# Nanobody contacts on a HEAT-repeat protein from Pectobacterium

## The site and its chemical problem

The target was a HEAT repeat domain-containing protein from Pectobacterium, possibly one domain of it. The site mixes greasy and aromatic side chains with charges of both signs. A binder has to cover the first without burying the second unpaired.

Target sequence: MKNNKEIMEKFDSLCYDEKIEFLADFQENLDLDIANFLMEVSLNRRNDDELRIEAIKVIGLYKGQYDDREIKGKLFSIVFSEDEDDEVKVYVLNTLSFLDLDGKDIELAKKIINSNEYILVREAAFSLVSNNKNIPEARDVLFSLKDDEVFGKSAQRELN

The starting binder was a nanobody, which reaches its target mainly through three loops, CDR1 to CDR3. Residues are numbered sequentially along each chain.

Starting binder: QVQLVESGGGLVQAEGSLRLSCLVSGDIPRGYIMGWYRQAPGKQREFVARIFPNGSTDYADSVRGRFTISKDNSKKTLYLQMGSLQPEDTAVYYCRLQSFDSYWGQGTQVTVSS

This is the structural model for those sequences.
Amino acid sequence: MKNNKEIMEKFDSLCYDEKIEFLADFQENLDLDIANFLMEVSLNRRNDDELRIEAIKVIGLYKGQYDDREIKGKLFSIVFSEDEDDEVKVYVLNTLSFLDLDGKDIELAKKIINSNEYILVREAAFSLVSNNKNIPEARDVLFSLKDDEVFGKSAQRELN
Amino acid sequence: QVQLVESGGGLVQAEGSLRLSCLVSGDIPRGYIMGWYRQAPGKQREFVARIFPNGSTDYADSVRGRFTISKDNSKKTLYLQMGSLQPEDTAVYYCRLQSFDSYWGQGTQVTVSS
């Protein structure tokens, strides 16, 4: 079993394709230090989107293995970036849906739903809300969308 | 894609044991969580146990210490060893594979007689 320093040093020593494979098949221990390391990979715009997405996927896959409070904020910052690729934003929103969400997170998703973002990004934010109906704010958002031209039928279905 | 087939359910007396199996086949994604869920008559489906790709595990409080999740990657099989079974463990048990999509098995009935 590798300690955190060994995991980070191994990753840094890998070439691009090996980094992708390491993340796609990630089996190391993932604590907050490693989650923050992967978050830095995801935030670094010098990395190609494929690598950033693989790091984001690992963060989501290992939900509950680390305190996600600050990580959630950094993930949302990617979605609110104007020069970020839409595909990255969709993967970030899908990853956020795996984490422990609260009403503050739902309010951020609501902003994305009601934004001028690309439709697939807005749909990912809608799915995040509809998958978390156990949170009162999520049901409130769905009620607010019942007459929406894009999401109205979907919101009505989720509310039954 | 992915097909999940549960087996090992049945009727057992209280304090007994059962081992559930879940065979995974098809186009299995690279990174995924495997887990067990259960649904008792008239209740919502609830989390029982999950195992992460790195082998770490998570359990519902109601089963911690009595149930053990494990996997055998060579056999592509997920296991749930259930010990000290009680009537309230009676349910249909479902295997789940989760990546960005979720796949569910058909379920296997576990009945614990008092």
């Amino acid at each position: 079993m590798k300690n955190n320093k060994e995991i980070m040093e191994k990753f840094d020593s890998l070439c691009y394709d090996e980094k992708i494979e390491f993340l796609a098949d990630f089996q190391e221990n993932l604590d907050l230090d490693i989650a923050n390391f992967l978050m830095e990979v995801s935030l670094n715009r010098r990395n190609d989107d494929e690598l950033r997405i693989e790091a984001i996927k690992v963060i989501g896959l290992y939900k509950g293995q680390y305190d996600d409070r600050e990580i959630k904020g950094k993930l949302f910052s990617i979605v609110f970036s104007e020069d970020e690729d839409d595909e990255v934003k969709v993967y970030v929103l899908n990853t956020l849906s795996f984490l422990d969400l609260d009403g503050k997170d739902i309010e951020l998703a609501k902003k994305i739903i009601n934004s001028n973002e690309y439709i697939l990004v807005r749909e990912a934010a809608f799915s995040l809300v509809s998958n978390n109906k156990n949170i009162p704010e999520a049901r409130d958002v769905l009620f607010s969308l019942k007459d929406d031209e894009v999401f109205g039928k979907s919101a009505q279905r989720e509310l039954n | 894609q992915v097909q999940l087939v549960e087996s090992g359910g049945g009727l057992v007396q209280a304090e007994g044991s059962l081992r559930l199996s879940c065979l995974v086949s098809g186009d299995i994604p690279r990174g995924y969580i495997m887990g067990w869920y259960r649904q008792a008559p008239g209740k919502q489906r609830e989390f029982v146990a999950r195992i992460f790709p790195n082998g770490s595990t998570d359990y519902a409080d109601s089963v911690r210490g009595r149930f053990t999740i494990s996997k055998d990657n060579s056999k592509k099989t997920l296991y749930l060893q259930m010990g000290s079974l009680q009537p309230e463990d009676t349910a249909v048990y479902y295997c789940r594979l989760q990546s960005f999509d979720s796949y569910w098995g058909q379920g296997t009935q576990v009945t614990v007689s008092s």

On the target, L61, Y62, Y91 and F98 offer surfaces for packing, while E21, E54, K57 and K63 carry charge. In the starting model, binder R30 formed a salt bridge with target E21, binder I33 packed on L61, and binder F100 sat among K57, Y91, N94 and F98. Binder F52, P53 and N54 lay along Y62.

The structures and the verdicts on binding all came from computation; nothing here was measured.

## The far end of CDR2

Step 1 was S56R. Binder S56, in CDR2, hydrogen-bonded to target Q65.

Following S56R, the target was predicted to be bound better than by the starting design. R56 kept the hydrogen bond to Q65, added one to N29 and packed on Q65. The longer side chain probably helped by reaching more of this polar patch. S56R was carried forward as the new baseline.

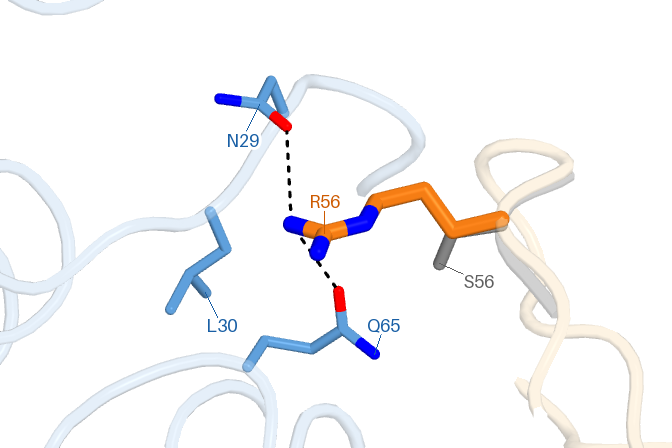
Close-up of S56R with target residues N29, L30 and Q65; the old side chain is gray, the new one orange and the target's residues blue. Throughout, dashed lines are the polar contacts of just the one model drawn; the text goes by what most predictions agree on, which may be fewer bonds.

## Replacements across all three loops

Step 2 combined G31P/N54R/F100L. Binder G31, in CDR1, made only slight contact with target A24 and L61. N54, in CDR2, packed on Q27 and Y62, its side chain hydrogen-bonded to the backbone of E28, and its own backbone hydrogen-bonded to Y62. F100, in CDR3, packed on Y91 and N94.

Given all three, the binder would likely bind the target much worse. The model did not settle on a trustworthy placement, so there were no new contacts to read, and the loss could not be assigned to any one replacement. The baseline stayed.

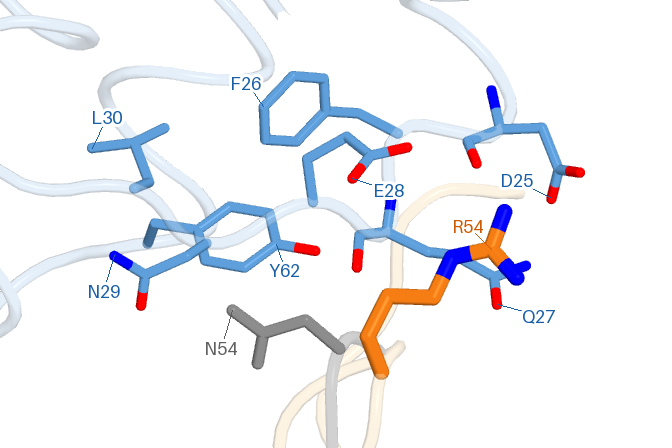
Close-up of N54R, laid onto the earlier design's pose, with target residues D25, F26, Q27, E28, N29, L30 and Y62.

Step 3 combined R56H/D58K/F100Y. R56 held N29 and Q65, D58 in CDR2 had no steady partner on the target, and F100 packed on Y91 and N94.

With these introduced, the prediction was looser binding. H56 kept Q65 but lost N29. K58 hydrogen-bonded to the backbone of G64, and Y100 packed on K57, Y91, N94 and F98 with a hydrogen bond to T95. The contacts gained at position 100 therefore did not rescue the set. K58 may have hurt by adding positive charge near target K63, but the three were never separated. The baseline was unchanged.

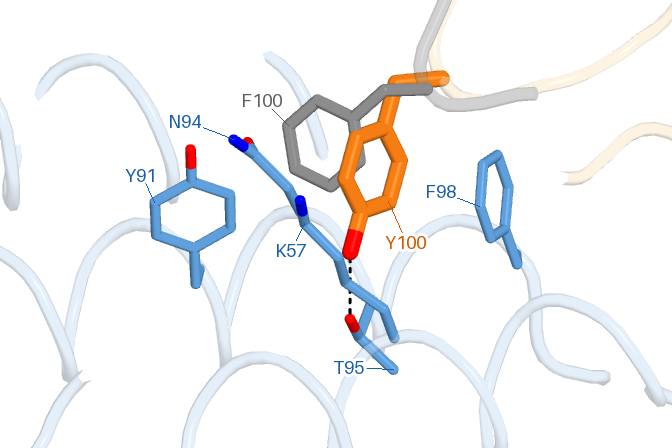
Close-up of F100Y with target residues K57, Y91, N94, T95 and F98.

Step 4 combined Y32F/R50T/N54S. Y32, in CDR1, only brushed target L61; R50, in CDR2, sat close to K63, a like charge; N54 held Q27, E28 and Y62 as before.

Y32F/R50T/N54S vs. the baseline: much weaker, by prediction. No reliable pose emerged. Removing the like charge at position 50 did not compensate for whatever the set lost, and the shares of the three remained unknown. The baseline held.

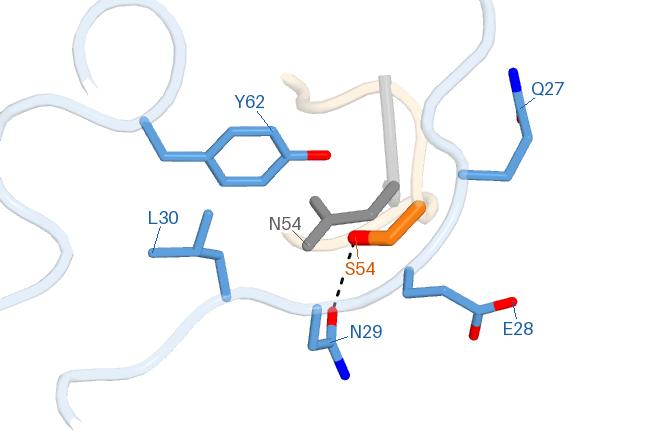
Close-up of N54S with target residues Q27, E28, N29, L30 and Y62.

## CDR1 position 31 and CDR2 position 54

Step 5 was G31I, at the glycine that made slight contact with target A24 and L61.

Compared with the baseline, G31I was predicted to reduce affinity for the target. I31 packed on A24, D25 and L61, and F100 gained packing on K57. More contact came with a worse prediction, and the contacts do not explain why. G31 was kept.

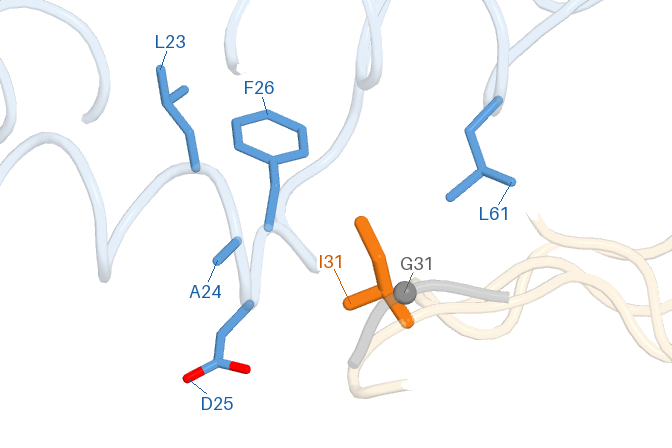
Close-up of G31I with target residues L23, A24, D25, F26 and L61.

Step 6 was N54R alone. The baseline N54 still packed on target Q27 and Y62 and hydrogen-bonded to E28's backbone, with its own backbone bonded to Y62.

Following N54R, the target was predicted to be bound far worse than by the baseline. The model gave no dependable view of R54. Losing the compact, neutral amide is a likely cause. This replacement had been part of step 2, and here it was damaging by itself. N54 stayed.

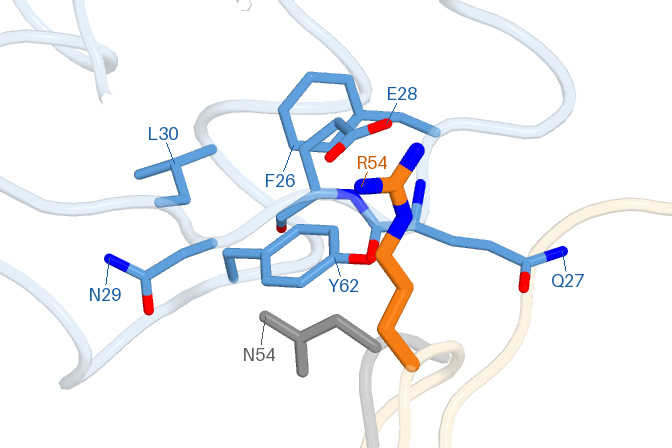
Close-up of N54R, laid onto the earlier design's pose, with target residues F26, Q27, E28, N29, L30 and Y62.

Step 7 was G31R, putting a long, positively charged side chain where glycine had touched A24 and L61 only lightly.

With G31R, the binder would likely bind the target worse. Its contacts could not be read with confidence, so the cause stayed open. The baseline kept G31.

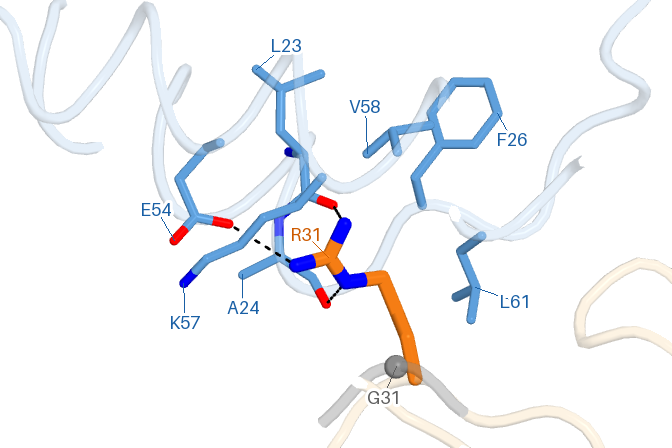
Close-up of G31R with target residues L23, A24, F26, E54, K57, V58 and L61.

Step 8 was N54D, which swapped the amide for a negatively charged side chain of nearly the same size. N54's contacts with target Q27, E28 and Y62 were those described in step 6.

Introducing N54D gave much looser binding in the prediction, again without a reliable pose. Similar size was evidently not enough; the new negative charge, close to target E28, was probably unwelcome. N54 remained in the baseline.

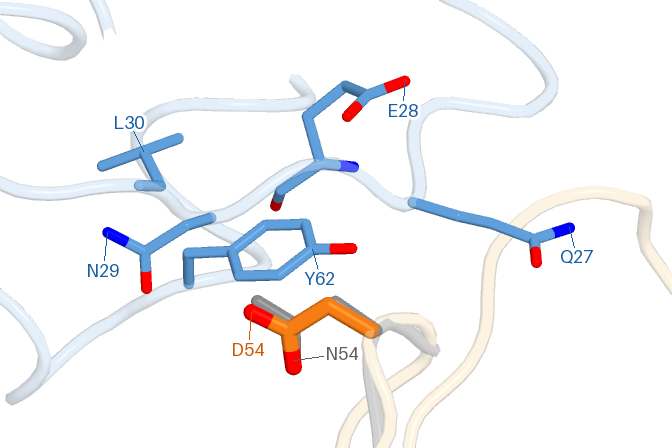
Close-up of N54D, laid onto the earlier design's pose, with target residues Q27, E28, N29, L30 and Y62.

## CDR2 position 53 and its neighbors

Step 9 was P53S. Binder P53 packed on target L61 and Y62.

P53S vs. the baseline: far weaker, by prediction. No placement could be trusted. Serine is smaller and more polar than proline, so it probably covered L61 and Y62 less well. P53 was retained.

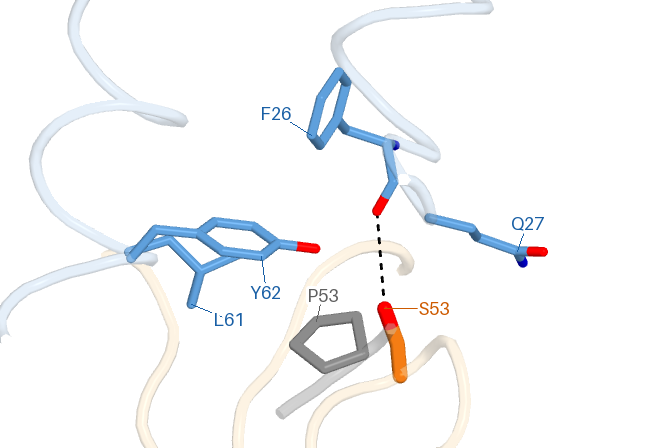
Close-up of P53S with target residues F26, Q27, L61 and Y62.

Step 10 combined R30S/P53S/R56I. R30, in CDR1, formed a salt bridge with target E21 and packed on A24; P53 covered L61 and Y62; R56 held N29 and Q65.

Compared with the baseline, the set was predicted to reduce affinity sharply, and its pose was unresolved. P53S had been just as harmful alone, so this step could not show what R30S or R56I contributed. The baseline did not change.

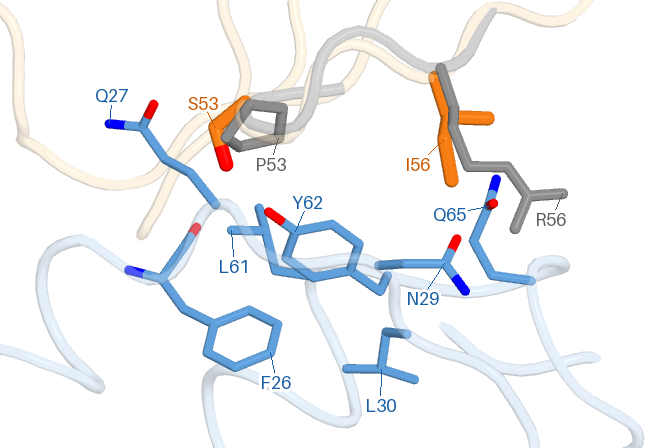
Close-up of R56I and P53S, laid onto the earlier design's pose, with target residues F26, Q27, N29, L30, L61, Y62 and Q65.

Step 11 combined G31R/F52Y/P53V. G31 touched A24 and L61 lightly, F52 in CDR2 packed on Y62 and Q65, and P53 packed on L61 and Y62.

Following G31R/F52Y/P53V, the target was predicted to be bound better than by the baseline. The whole pose shifted:

R31 formed a salt bridge with target E54 and hydrogen bonds to the backbone of L23 and A24, though it also sat near like-charged K57. Y52 packed on L61, Y62 and K63 and hydrogen-bonded to F98's backbone. V53 still packed on L61 and Y62, and its backbone now bonded to that of L61. Elsewhere, I33 gained F98, framework residue Q44 reached K133 and E158, and N54 exchanged E28's backbone for K63's.

R31's pairing with E54 probably helped, but G31R alone had done worse in step 7, so the gain belongs to the combination. All three were carried into the new baseline.

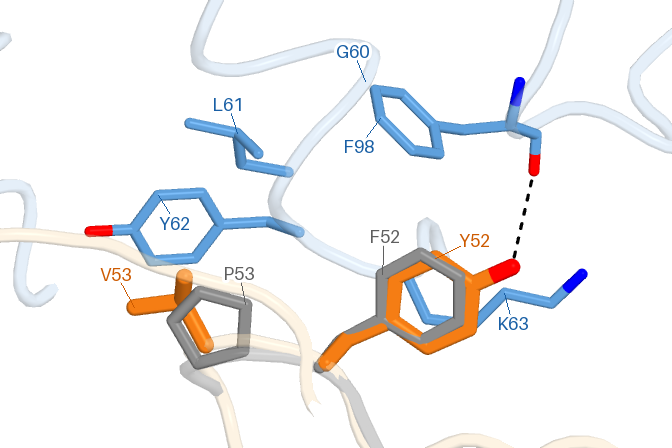
Close-up of F52Y and P53V, with the old binder laid onto the new pose, and target residues G60, L61, Y62, K63 and F98.

## CDR1 and CDR2 in the shifted pose

Step 12 was N54R, tried again because the surroundings had changed. N54 now packed on target Y62, and its side chain hydrogen-bonded to the backbone of K63.

With N54R, the binder would likely bind the target far worse than the baseline. No confident contacts were seen for R54. Its positive charge near K63 may have added to the loss of the amide. N54 was kept.

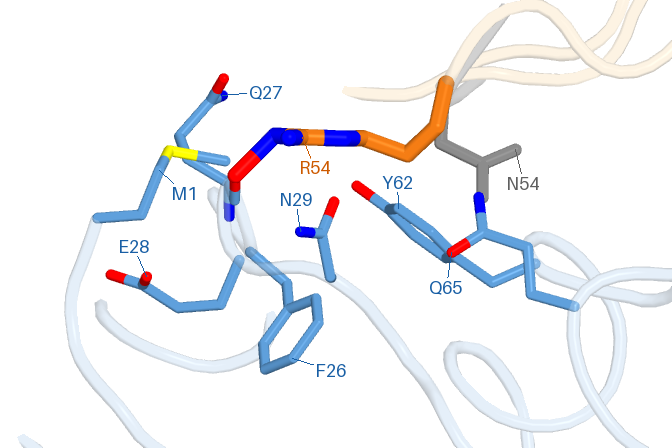
Close-up of N54R with target residues M1, F26, Q27, E28, N29, Y62 and Q65.

Step 13 was I33V. Binder I33, in CDR1, packed on target L61 and F98.

Introducing I33V gave tighter predicted binding. V33 packed on the same two residues, and Y52 gained packing on F98. The slightly smaller side chain may have let Y52 settle closer, though the change in contacts was small. I33V joined the baseline.

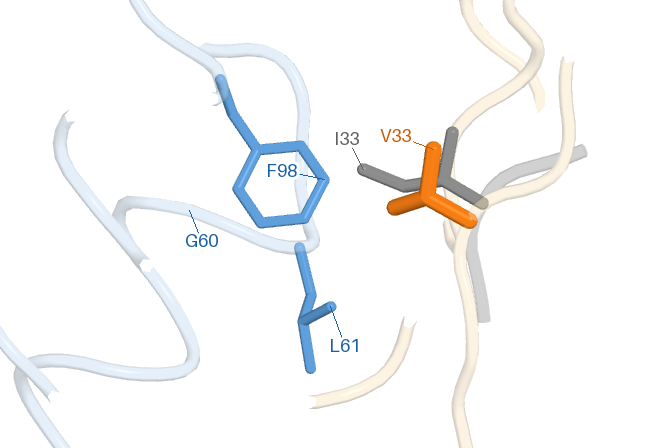
Close-up of I33V with target residues G60, L61 and F98.

Step 14 was V53S. V53 packed on target L61 and Y62, with a backbone-to-backbone hydrogen bond to L61.

V53S vs. the baseline: far weaker, by prediction, and with no clear pose. As with P53S, the likely loss was nonpolar cover over L61 and Y62. V53 stayed.

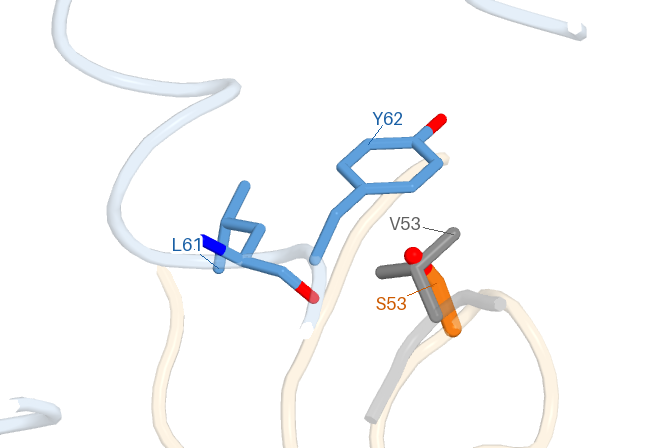
Close-up of V53S, laid onto the earlier design's pose, with target residues L61 and Y62.

Step 15 was N54R on the newest baseline, where N54 packed on target Y62 and hydrogen-bonded to K63's backbone.

Compared with the baseline, N54R was predicted to reduce affinity strongly. This time the contacts were legible: R54 packed on Y62 and hydrogen-bonded to the backbone of Q27 and E28, but the bond to K63 was gone. Those new bonds evidently did not make up for the loss, and the contacts alone do not account for its size. The baseline stood.

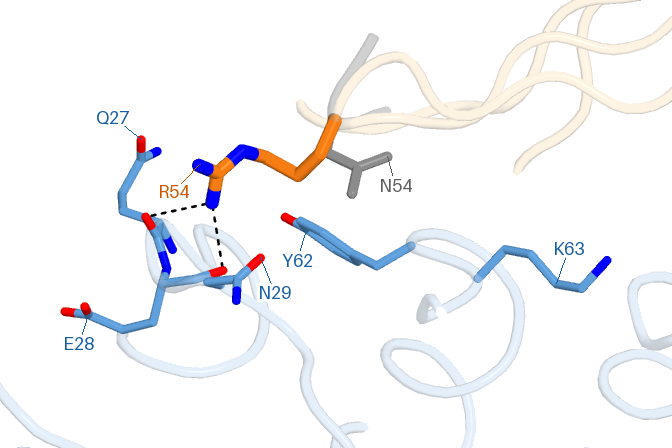
Close-up of N54R with target residues Q27, E28, N29, Y62 and K63.

## The whole interface

The overall best was the baseline reached at step 13, carrying S56R, G31R, F52Y, P53V and I33V. It was predicted to bind far better than the starting design, with moderate confidence in the modelled interface.

Final binder: QVQLVESGGGLVQAEGSLRLSCLVSGDIPRRYVMGWYRQAPGKQREFVARIYVNGRTDYADSVRGRFTISKDNSKKTLYLQMGSLQPEDTAVYYCRLQSFDSYWGQGTQVTVSS

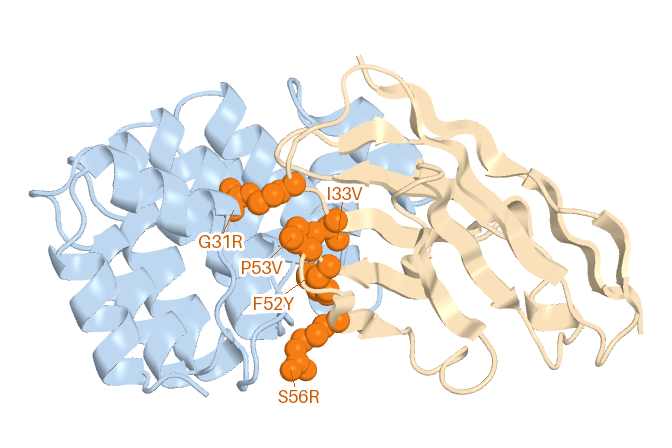
The whole final complex, with the target in pale blue, the binder in pale orange and the side chains that differ from the start as orange spheres.

## What this target wants from a binder

The predictions favored a nonpolar side chain at binder position 53, over target L61 and Y62. Proline and valine both served, while serine failed in each setting. Position 33 also favored a nonpolar residue, with valine ahead of isoleucine against L61 and F98.

Position 54 favored asparagine. Arginine failed every time it was tried and aspartate failed once; serine failed only in company, so its own effect is unknown.

Position 31 depended on its surroundings. Arginine did worse alone but was part of a successful set with Y52 and V53, where it paired with E54. Isoleucine was worse despite added packing.

At position 56, arginine improved on serine by reaching along the polar patch near Q65. Histidine and isoleucine there were tested only within losing sets. The same caution covers R30, which paired with E21, and F100, which packed on the surface around Y91 and N94: keeping both is reasonable, but neither was tested alone. D58 paired with K63 in the final model, which makes a positive charge there look unpromising, though not proven so.

The predictions therefore favor nonpolar cover over L61, Y62 and F98, charges placed beside opposite partners, and an undisturbed N54. They advise against polar serine at 53 and against judging a replacement by its number of contacts alone.